# Antibody Fv variants against the transcriptional repressor PagR

The target is the transcriptional repressor PagR from a Flavobacteriales bacterium.

Target sequence: MIELKKLETASEMLKAIAHPMRIAIVDMLSDGKKLSVTEIHEALKIEQAVASHHLSILKNKGVLSHERMGKNCYYTLKHPRLSQIIICIDKCQNEI

Starting Fv, with heavy chain (HC) and light chain (LC) each numbered sequentially: VH: EVQLQQSGTVLARPGASVKMSCEASGYTSTYNYFHWVKQRPGQGLEWIGAILLAIGKTSYIQKFKGKAKLTAVTSTTSVYMELSSLTNEDSAVYYCTLRPPLTDLEYWGQGTLVTVSA VL: EIVLTQSPVTLSVTPGDSVSLSCRASRDIDIQLHWFQQTSHESPRLLIKYANELDSGIPSRFSGSGSGTDFTLSINSVETEDFGMYFCQQRRPFPWTFGGGTKLEIK

Structure prediction before any mutation:
Amino acid sequence: MIELKKLETASEMLKAIAHPMRIAIVDMLSDGKKLSVTEIHEALKIEQAVASHHLSILKNKGVLSHERMGKNCYYTLKHPRLSQIIICIDKCQNEI
Amino acid sequence: EVQLQQSGTVLARPGASVKMSCEASGYTSTYNYFHWVKQRPGQGLEWIGAILLAIGKTSYIQKFKGKAKLTAVTSTTSVYMELSSLTNEDSAVYYCTLRPPLTDLEYWGQGTLVTVSA
Amino acid sequence: EIVLTQSPVTLSVTPGDSVSLSCRASRDIDIQLHWFQQTSHESPRLLIKYANELDSGIPSRFSGSGSGTDFTLSINSVETEDFGMYFCQQRRPFPWTFGGGTKLEIK
């Protein structure tokens, strides 16, 4: 039997990334970057509640890690290789 | 095509400050970091720090905290590095670098030579 | 801060030889290791990204391998334009760090 749970987990992670704003967040956090909710919403020019919503989705599906320091949560990519998915898609879109 | 143009050679005295620039052309995103790298003559590369263009957030390696100050201007897609309290150890070529969003492409400026002498 | 140790410091070879350069990280950096070449007084050139991916326009005689803490840059049949400095760089956490470099020189 194929490990169905592994397939479901992969599907949920891909679904979590599959949004323009969440792609931007993953790209911003690539290569060891660490940003707070405040910094992310200001950089993307979106409302903080919107940024918090997207960050929650990414965290709950295992894309991001966070730590709380005072009043702010800081986010990082949970697995550095996750940014490569976005780069791979970009390369495919630019070929042909 | 993205190009990084850095400001020209600086001759400075010990104890002075210098501010150098890096301007990106062909690049419009503001949510990426610009990085600065130091190379002394005949020596290796040192990462100094980075600045997030959109909001001016900075990160520095410990050695350069208090030595280097990074700032940014989003309207011209430009970043600046100021080095303070110059010594002979600050004589080097300083590069700015950038990776555009959603890519693994990397661009390097031509470098700014700083020479500190009495 | 993650320390990258490159070896050997200097490697003297004849064109046509095949060589390997080592980079060892003080902590696990997964595949977040990149290789740069500097053969002139100009800015460094990216060769290998993410441990094993050739950058665009880099000849296939270059290859990279490794993950975790031990990484290797290989040059199959060194050409005269390959002589110069090679640096590894980790990008797993800020602050990013470089290795001390390996000088590839003609014997």

All structures, and all verdicts on whether binding rises, falls or holds, come from computation rather than measurement.

## 1. LC Phe94

With tyrosine in place of LC Phe94, in CDR-L3, predicted binding is improved. Both residues rest against target Lys33 and form a backbone hydrogen bond with Gly32, so the local contacts do not explain the gain. It may come from small adjustments nearby: HC Tyr31 now reaches target Ala24, and HC Tyr33 hydrogen-bonds to the backbone of Met28. The substitution is carried forward.

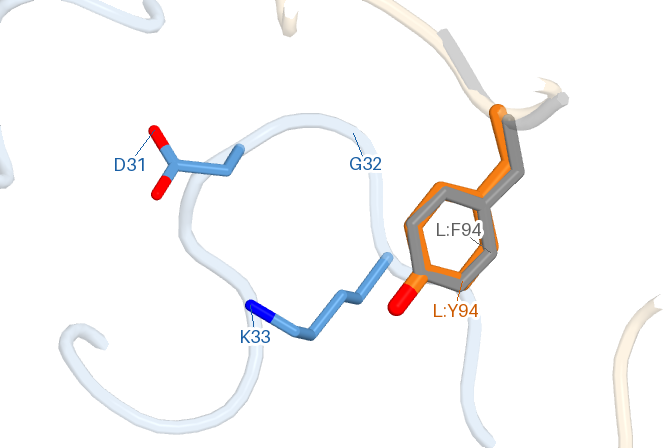
Tyrosine (orange) in place of LC Phe94 (gray), with target Asp31, Gly32 and Lys33 (blue). Dashes in these pictures mark polar contacts in a single prediction; the text follows the consensus of the predictions, so the two can differ.

## 2. HC Lys57 and LC Arg91

Tyrosines in place of both HC Lys57 and LC Arg91 sharply reduce predicted binding. In the best design so far, Lys57 of CDR-H2 forms a salt bridge with target Glu39, while Arg91 of CDR-L3 lies against Asp31. The variant has no reliable modelled pose. Removing positive charge beside acidic residues is a plausible cause, though the two effects cannot be separated.

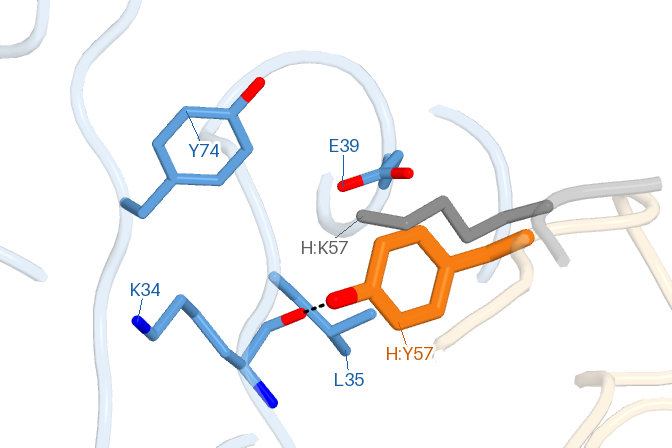
Tyrosine in place of HC Lys57, with target Lys34, Leu35, Glu39 and Tyr74.

## 3. HC Leu52 and Ile55

Aspartate in place of HC Leu52 and asparagine in place of HC Ile55 leave predicted binding greatly reduced, with no dependable pose. These CDR-H2 residues normally cover target Leu35 and the helical Glu39, Glu42 and Ala43, respectively. Polar replacements probably make poorer partners for the carbon atoms of this surface, and aspartate brings negative charge to an acidic region.

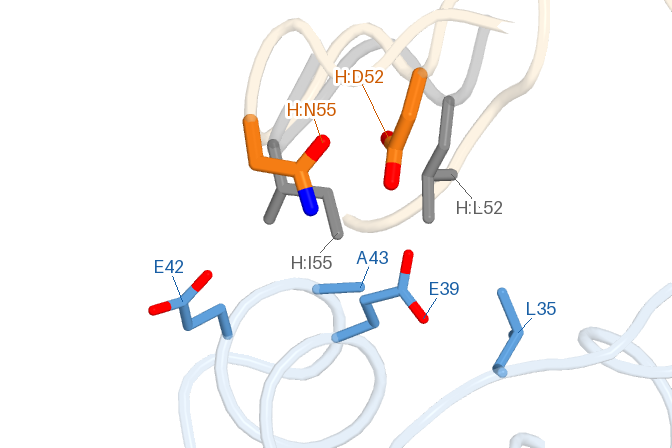
Aspartate in place of HC Leu52 and asparagine in place of HC Ile55, with target Leu35, Glu39, Glu42 and Ala43.

## 4. HC Arg99 and LC Tyr50

Predicted binding is much reduced by serine in place of HC Arg99 together with phenylalanine in place of LC Tyr50. Arg99, in CDR-H3, forms a salt bridge with target Asp31 and a hydrogen bond with Ser30, whereas serine makes no lasting contact. HC Tyr31 also loses its hydrogen bond to target Asp27. Phenylalanine in CDR-L2 preserves the packing against target Gln84 and Ile87, making the lost arginine the likelier cause.

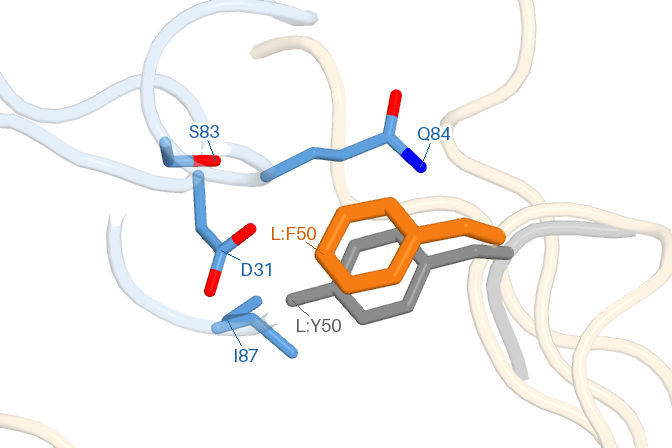
Phenylalanine in place of LC Tyr50, with target Asp31, Ser83, Gln84 and Ile87.

## 5. HC Ser29 and LC Ile31

Phenylalanines in place of both HC Ser29 and LC Ile31 improve predicted binding. HC position 29 has no consistent target contact before or after. In CDR-L1, isoleucine meets only target Arg81, while the broader ring spans Pro80, Arg81 and Gln84, although LC Gln32 and Arg92 lose contact with Pro80. The wider coverage may help, but neither substitution is tested alone. Both are carried forward.

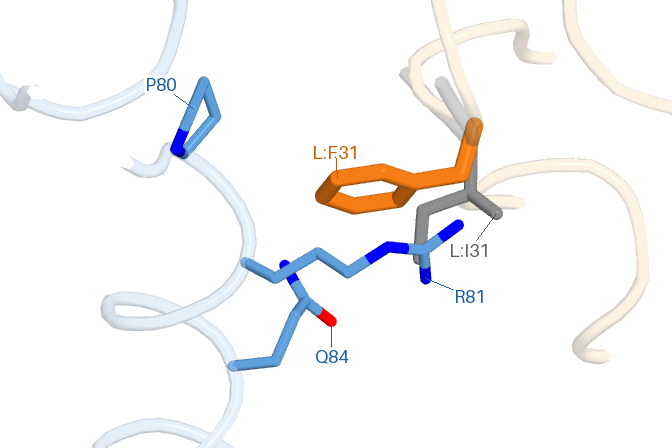
Phenylalanine in place of LC Ile31, with target Pro80, Arg81 and Gln84.

## 6. HC Ile55 and Arg99

With asparagine in place of HC Ile55 and aspartate in place of HC Arg99, predicted binding is severely reduced, and the pose becomes uncertain. The variant gives up a nonpolar side chain against the target's Glu39 helix and reverses the charge that paired with Asp31. Either change could be responsible.

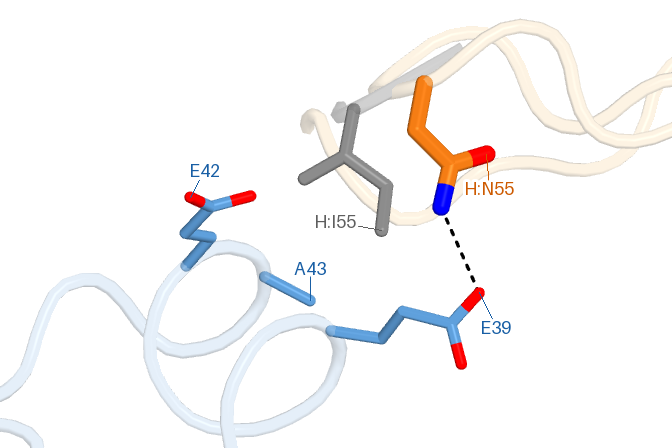
Asparagine in place of HC Ile55, with target Glu39, Glu42 and Ala43.

## 7. HC Arg99

Leucine in place of HC Arg99 greatly reduces predicted binding, and no trustworthy pose emerges. Leucine offers bulk but cannot form the salt bridge with target Asp31. This single substitution shows that the position matters in itself and, with the serine and aspartate variants, suggests that it needs positive charge.

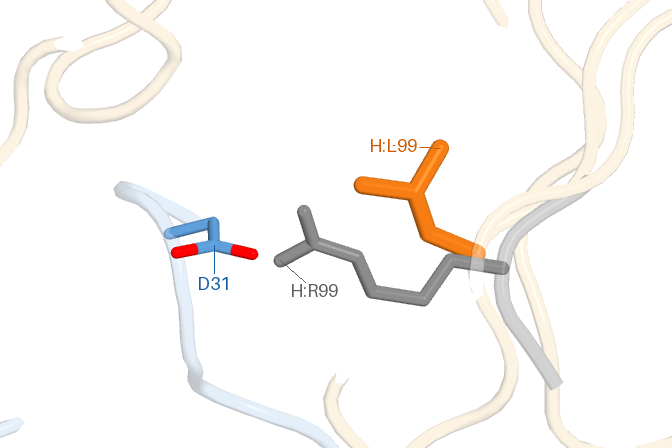
Leucine in place of HC Arg99, laid onto the earlier design's pose, with target Asp31.

## 8. HC Leu102 and LC Tyr50

Isoleucine in place of HC Leu102, combined with aspartate in place of LC Tyr50, leaves predicted binding much reduced. Isoleucine keeps the CDR-H3 packing and backbone hydrogen bond with target Asp27. Aspartate trades the ring's contact with target Gln84 and Ile87 for a hydrogen bond to Gln84. A charged group may suit this partly nonpolar surface poorly, although isoleucine's different branching could also contribute.

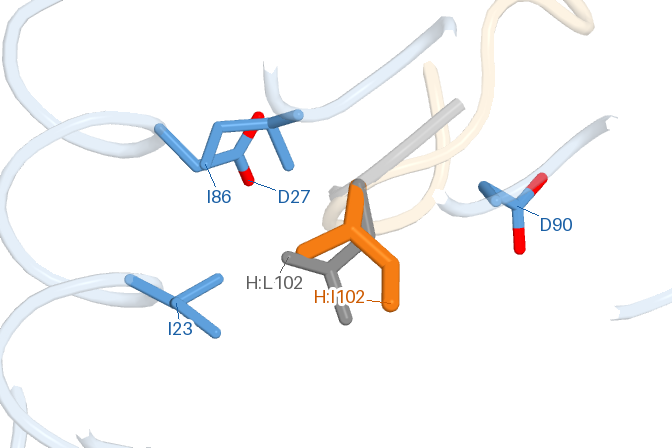
Isoleucine in place of HC Leu102, with target Ile23, Asp27, Ile86 and Asp90.

## 9. HC Lys57

Predicted binding is reduced with asparagine in place of HC Lys57. Lysine lies along target Leu35 and Glu39, pairs with the Glu39 charge and hydrogen-bonds to the Lys34 backbone. Asparagine manages only a hydrogen bond to Glu39, and a new one between LC Tyr50 and target Asp31 does not compensate. Both length and charge appear useful here.

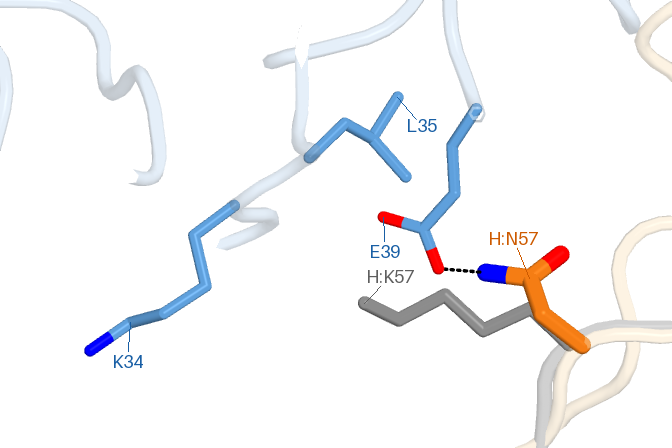
Asparagine in place of HC Lys57, with target Lys34, Leu35 and Glu39.

## 10. LC Asp30

Glutamate in place of LC Asp30, in CDR-L1, leaves predicted binding essentially unchanged. The salt bridge with target Arg81 disappears, while the longer side chain and LC Arg92 both gain contact with Pro80. The bridge is apparently replaceable, but the variant offers no advantage and aspartate stays.

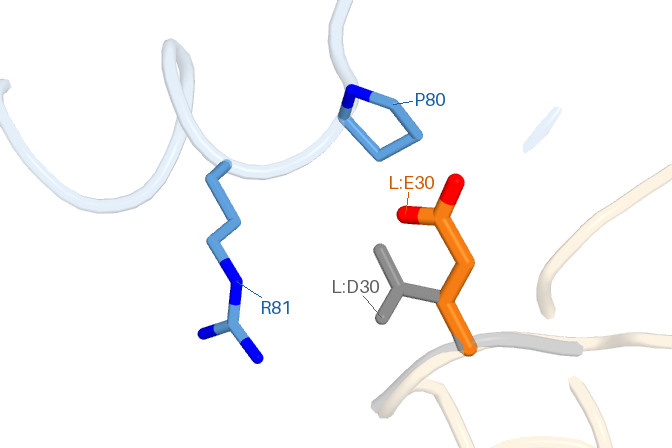
Glutamate in place of LC Asp30, with target Pro80 and Arg81.

## 11. HC Tyr31 and LC Asp30

Aspartate in place of HC Tyr31 and tyrosine in place of LC Asp30 steeply reduce predicted binding. Tyr31 of CDR-H1 covers a hydrophobic patch formed by target Ala24, Met28 and Leu44, which the short, charged aspartate only grazes. LC Tyr30 exchanges the Arg81 salt bridge for contact with target Pro80. Since glutamate made that exchange harmlessly, the uncovered patch is the stronger suspect.

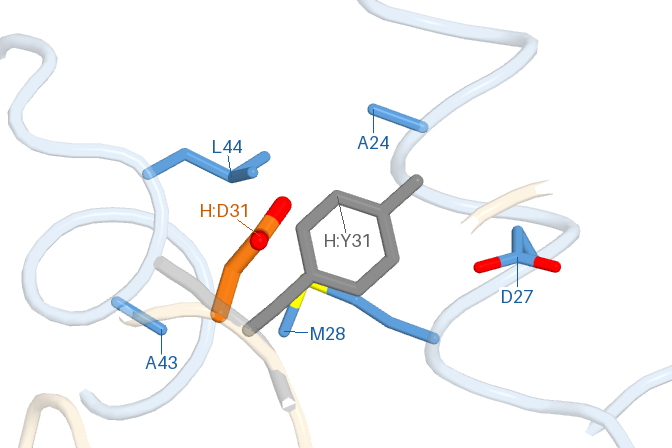
Aspartate in place of HC Tyr31, with target Ala24, Asp27, Met28, Ala43 and Leu44.

## 12. HC Tyr33 and Leu102

With proline in place of HC Tyr33 and tyrosine in place of HC Leu102, predicted binding is greatly reduced. Proline keeps the CDR-H1 contact with target Lys33 but loses both the packing and the hydrogen bond with Met28. Tyr102 retains its hold on target Asp27 and adds Ile23 and Ile86. The loss at Met28 may outweigh these additions, or either replacement may distort its loop.

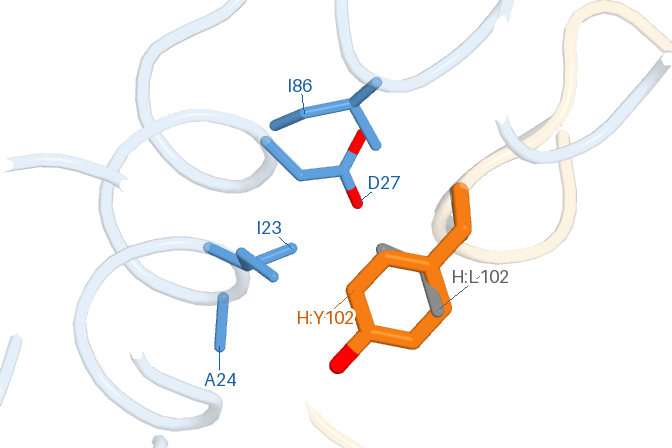
Tyrosine in place of HC Leu102, with target Ile23, Ala24, Asp27 and Ile86.

## 13. HC Asp104 and LC Tyr94

Predicted binding is strongly reduced by glutamine in place of HC Asp104 and histidine in place of LC Tyr94. Glutamine, in CDR-H3, still meets target Ile87 but lacks the charge to pair with Lys91. The smaller histidine ring only brushes target Lys33, and HC Tyr33 loses its hydrogen bond to Met28. Both sites weaken, so neither can be singled out.

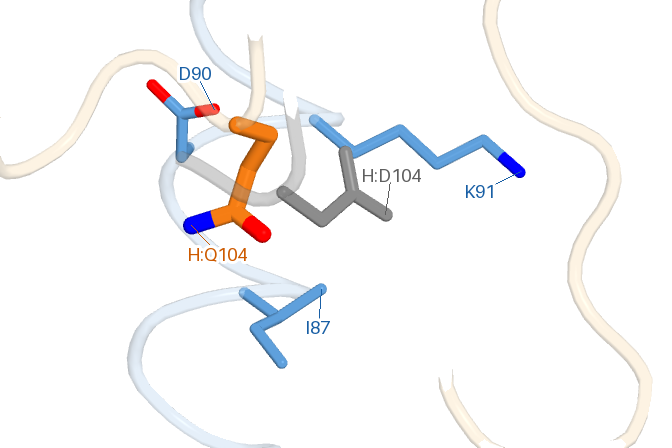
Glutamine in place of HC Asp104, with target Ile87, Asp90 and Lys91.

## 14. HC Tyr33 and LC Arg92

Methionine in place of HC Tyr33 and lysine in place of LC Arg92 leave predicted binding far lower. Methionine, like proline, keeps target Lys33 but loses Met28, suggesting that tyrosine's reach and hydroxyl matter. Lysine preserves the CDR-L3 charge yet loses the backbone hydrogen bond with target Gly32, and LC Gln32 loses its bond to Asp31. These losses may also contribute.

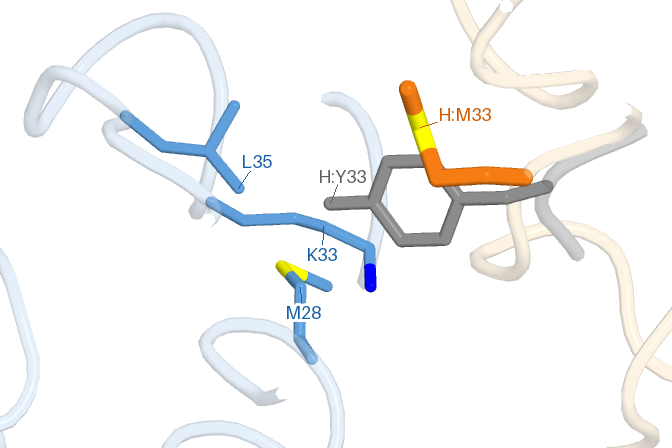
Methionine in place of HC Tyr33, with target Met28, Lys33 and Leu35.

## 15. HC Asp104 and LC Asp30

Arginine in place of HC Asp104, with serine in place of LC Asp30, sharply reduces predicted binding. Arginine keeps contact with target Ile87 but cannot pair with the similarly charged Lys91, and serine scarcely reaches Arg81. Two salt bridges are lost. The glutamate and glutamine variants hint that the one with Lys91 matters more.

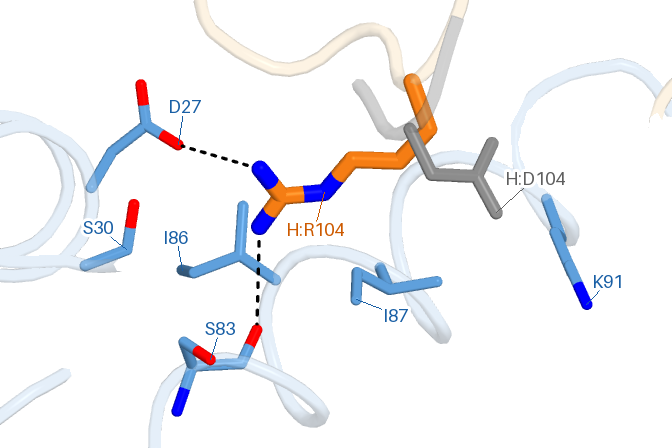
Arginine in place of HC Asp104, with target Asp27, Ser30, Ser83, Ile86, Ile87 and Lys91.

## 16. LC Tyr50 and Glu53

With proline in place of LC Tyr50 and isoleucine in place of LC Glu53, predicted binding is reduced. Proline loses target Ile87 and makes only marginal contact with Gln84, while isoleucine gives up a salt bridge with Lys91. CDR-L2 thus largely releases this helix, probably explaining the decline.

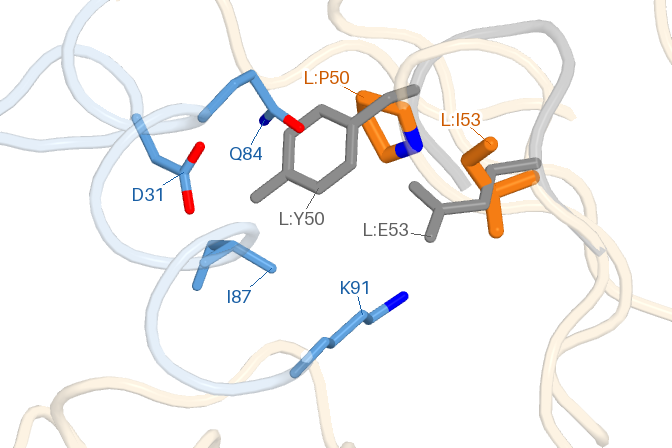
Proline in place of LC Tyr50 and isoleucine in place of LC Glu53, with target Asp31, Gln84, Ile87 and Lys91.

## 17. HC Asn32 and LC Pro93

Aspartate in place of HC Asn32 and valine in place of LC Pro93 improve predicted binding. HC position 32 makes no persistent target contact, and valine, like proline, only skims target Gly32. LC Arg92 regains contact with target Pro80 but loses its backbone bond to Gly32. These contacts do not explain the gain, which might reflect altered loop shape. Both substitutions are retained.

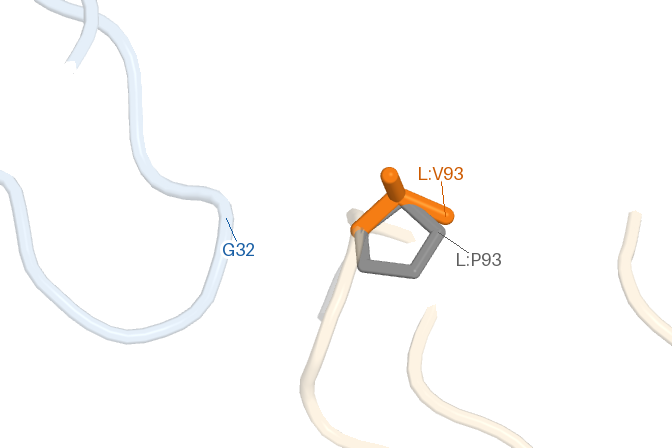
Valine in place of LC Pro93, with target Gly32.

## The final design

Variant 17 is the best overall, carrying HC Phe29 and Asp32 and LC Phe31, Val93 and Tyr94. Its predicted binding is greatly improved over the start, and its interface is modelled with confidence.

Final sequence: VH: EVQLQQSGTVLARPGASVKMSCEASGYTFTYDYFHWVKQRPGQGLEWIGAILLAIGKTSYIQKFKGKAKLTAVTSTTSVYMELSSLTNEDSAVYYCTLRPPLTDLEYWGQGTLVTVSA VL: EIVLTQSPVTLSVTPGDSVSLSCRASRDIDFQLHWFQQTSHESPRLLIKYANELDSGIPSRFSGSGSGTDFTLSINSVETEDFGMYFCQQRRVYPWTFGGGTKLEIK

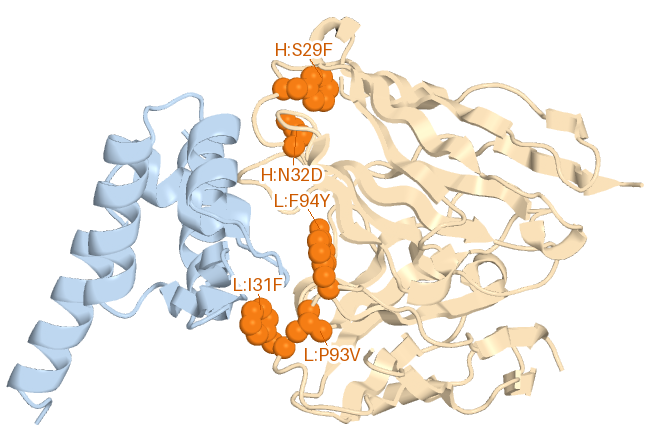
The final complex, with the target in pale blue, the binder in pale orange and side chains that differ from the start as orange spheres.

## What the predictions favor against PagR

The predictions favor long, positively charged side chains facing the target's acidic residues: HC Arg99 for Asp31 and HC Lys57 for Glu39. Single substitutions support both most directly. Paired substitutions also point to an acid at HC 104, opposite target Lys91.

Aromatic residues appear to carry much of the packing. HC Tyr31 and Tyr33 surround target Met28, LC Tyr94 lies against Lys33, and LC Phe31 and Tyr50 cover the surface from Pro80 to Ile87. Aliphatic side chains seem to suit HC 55, against the target's Glu39 helix, and HC 102, against Asp27. LC 30 tolerates either acid.

The predictions argue against neutralizing or reversing the key charges, and against putting small or polar residues in place of the packing side chains. An added contact or hydrogen bond is not expected to help if one of these anchors is lost with it.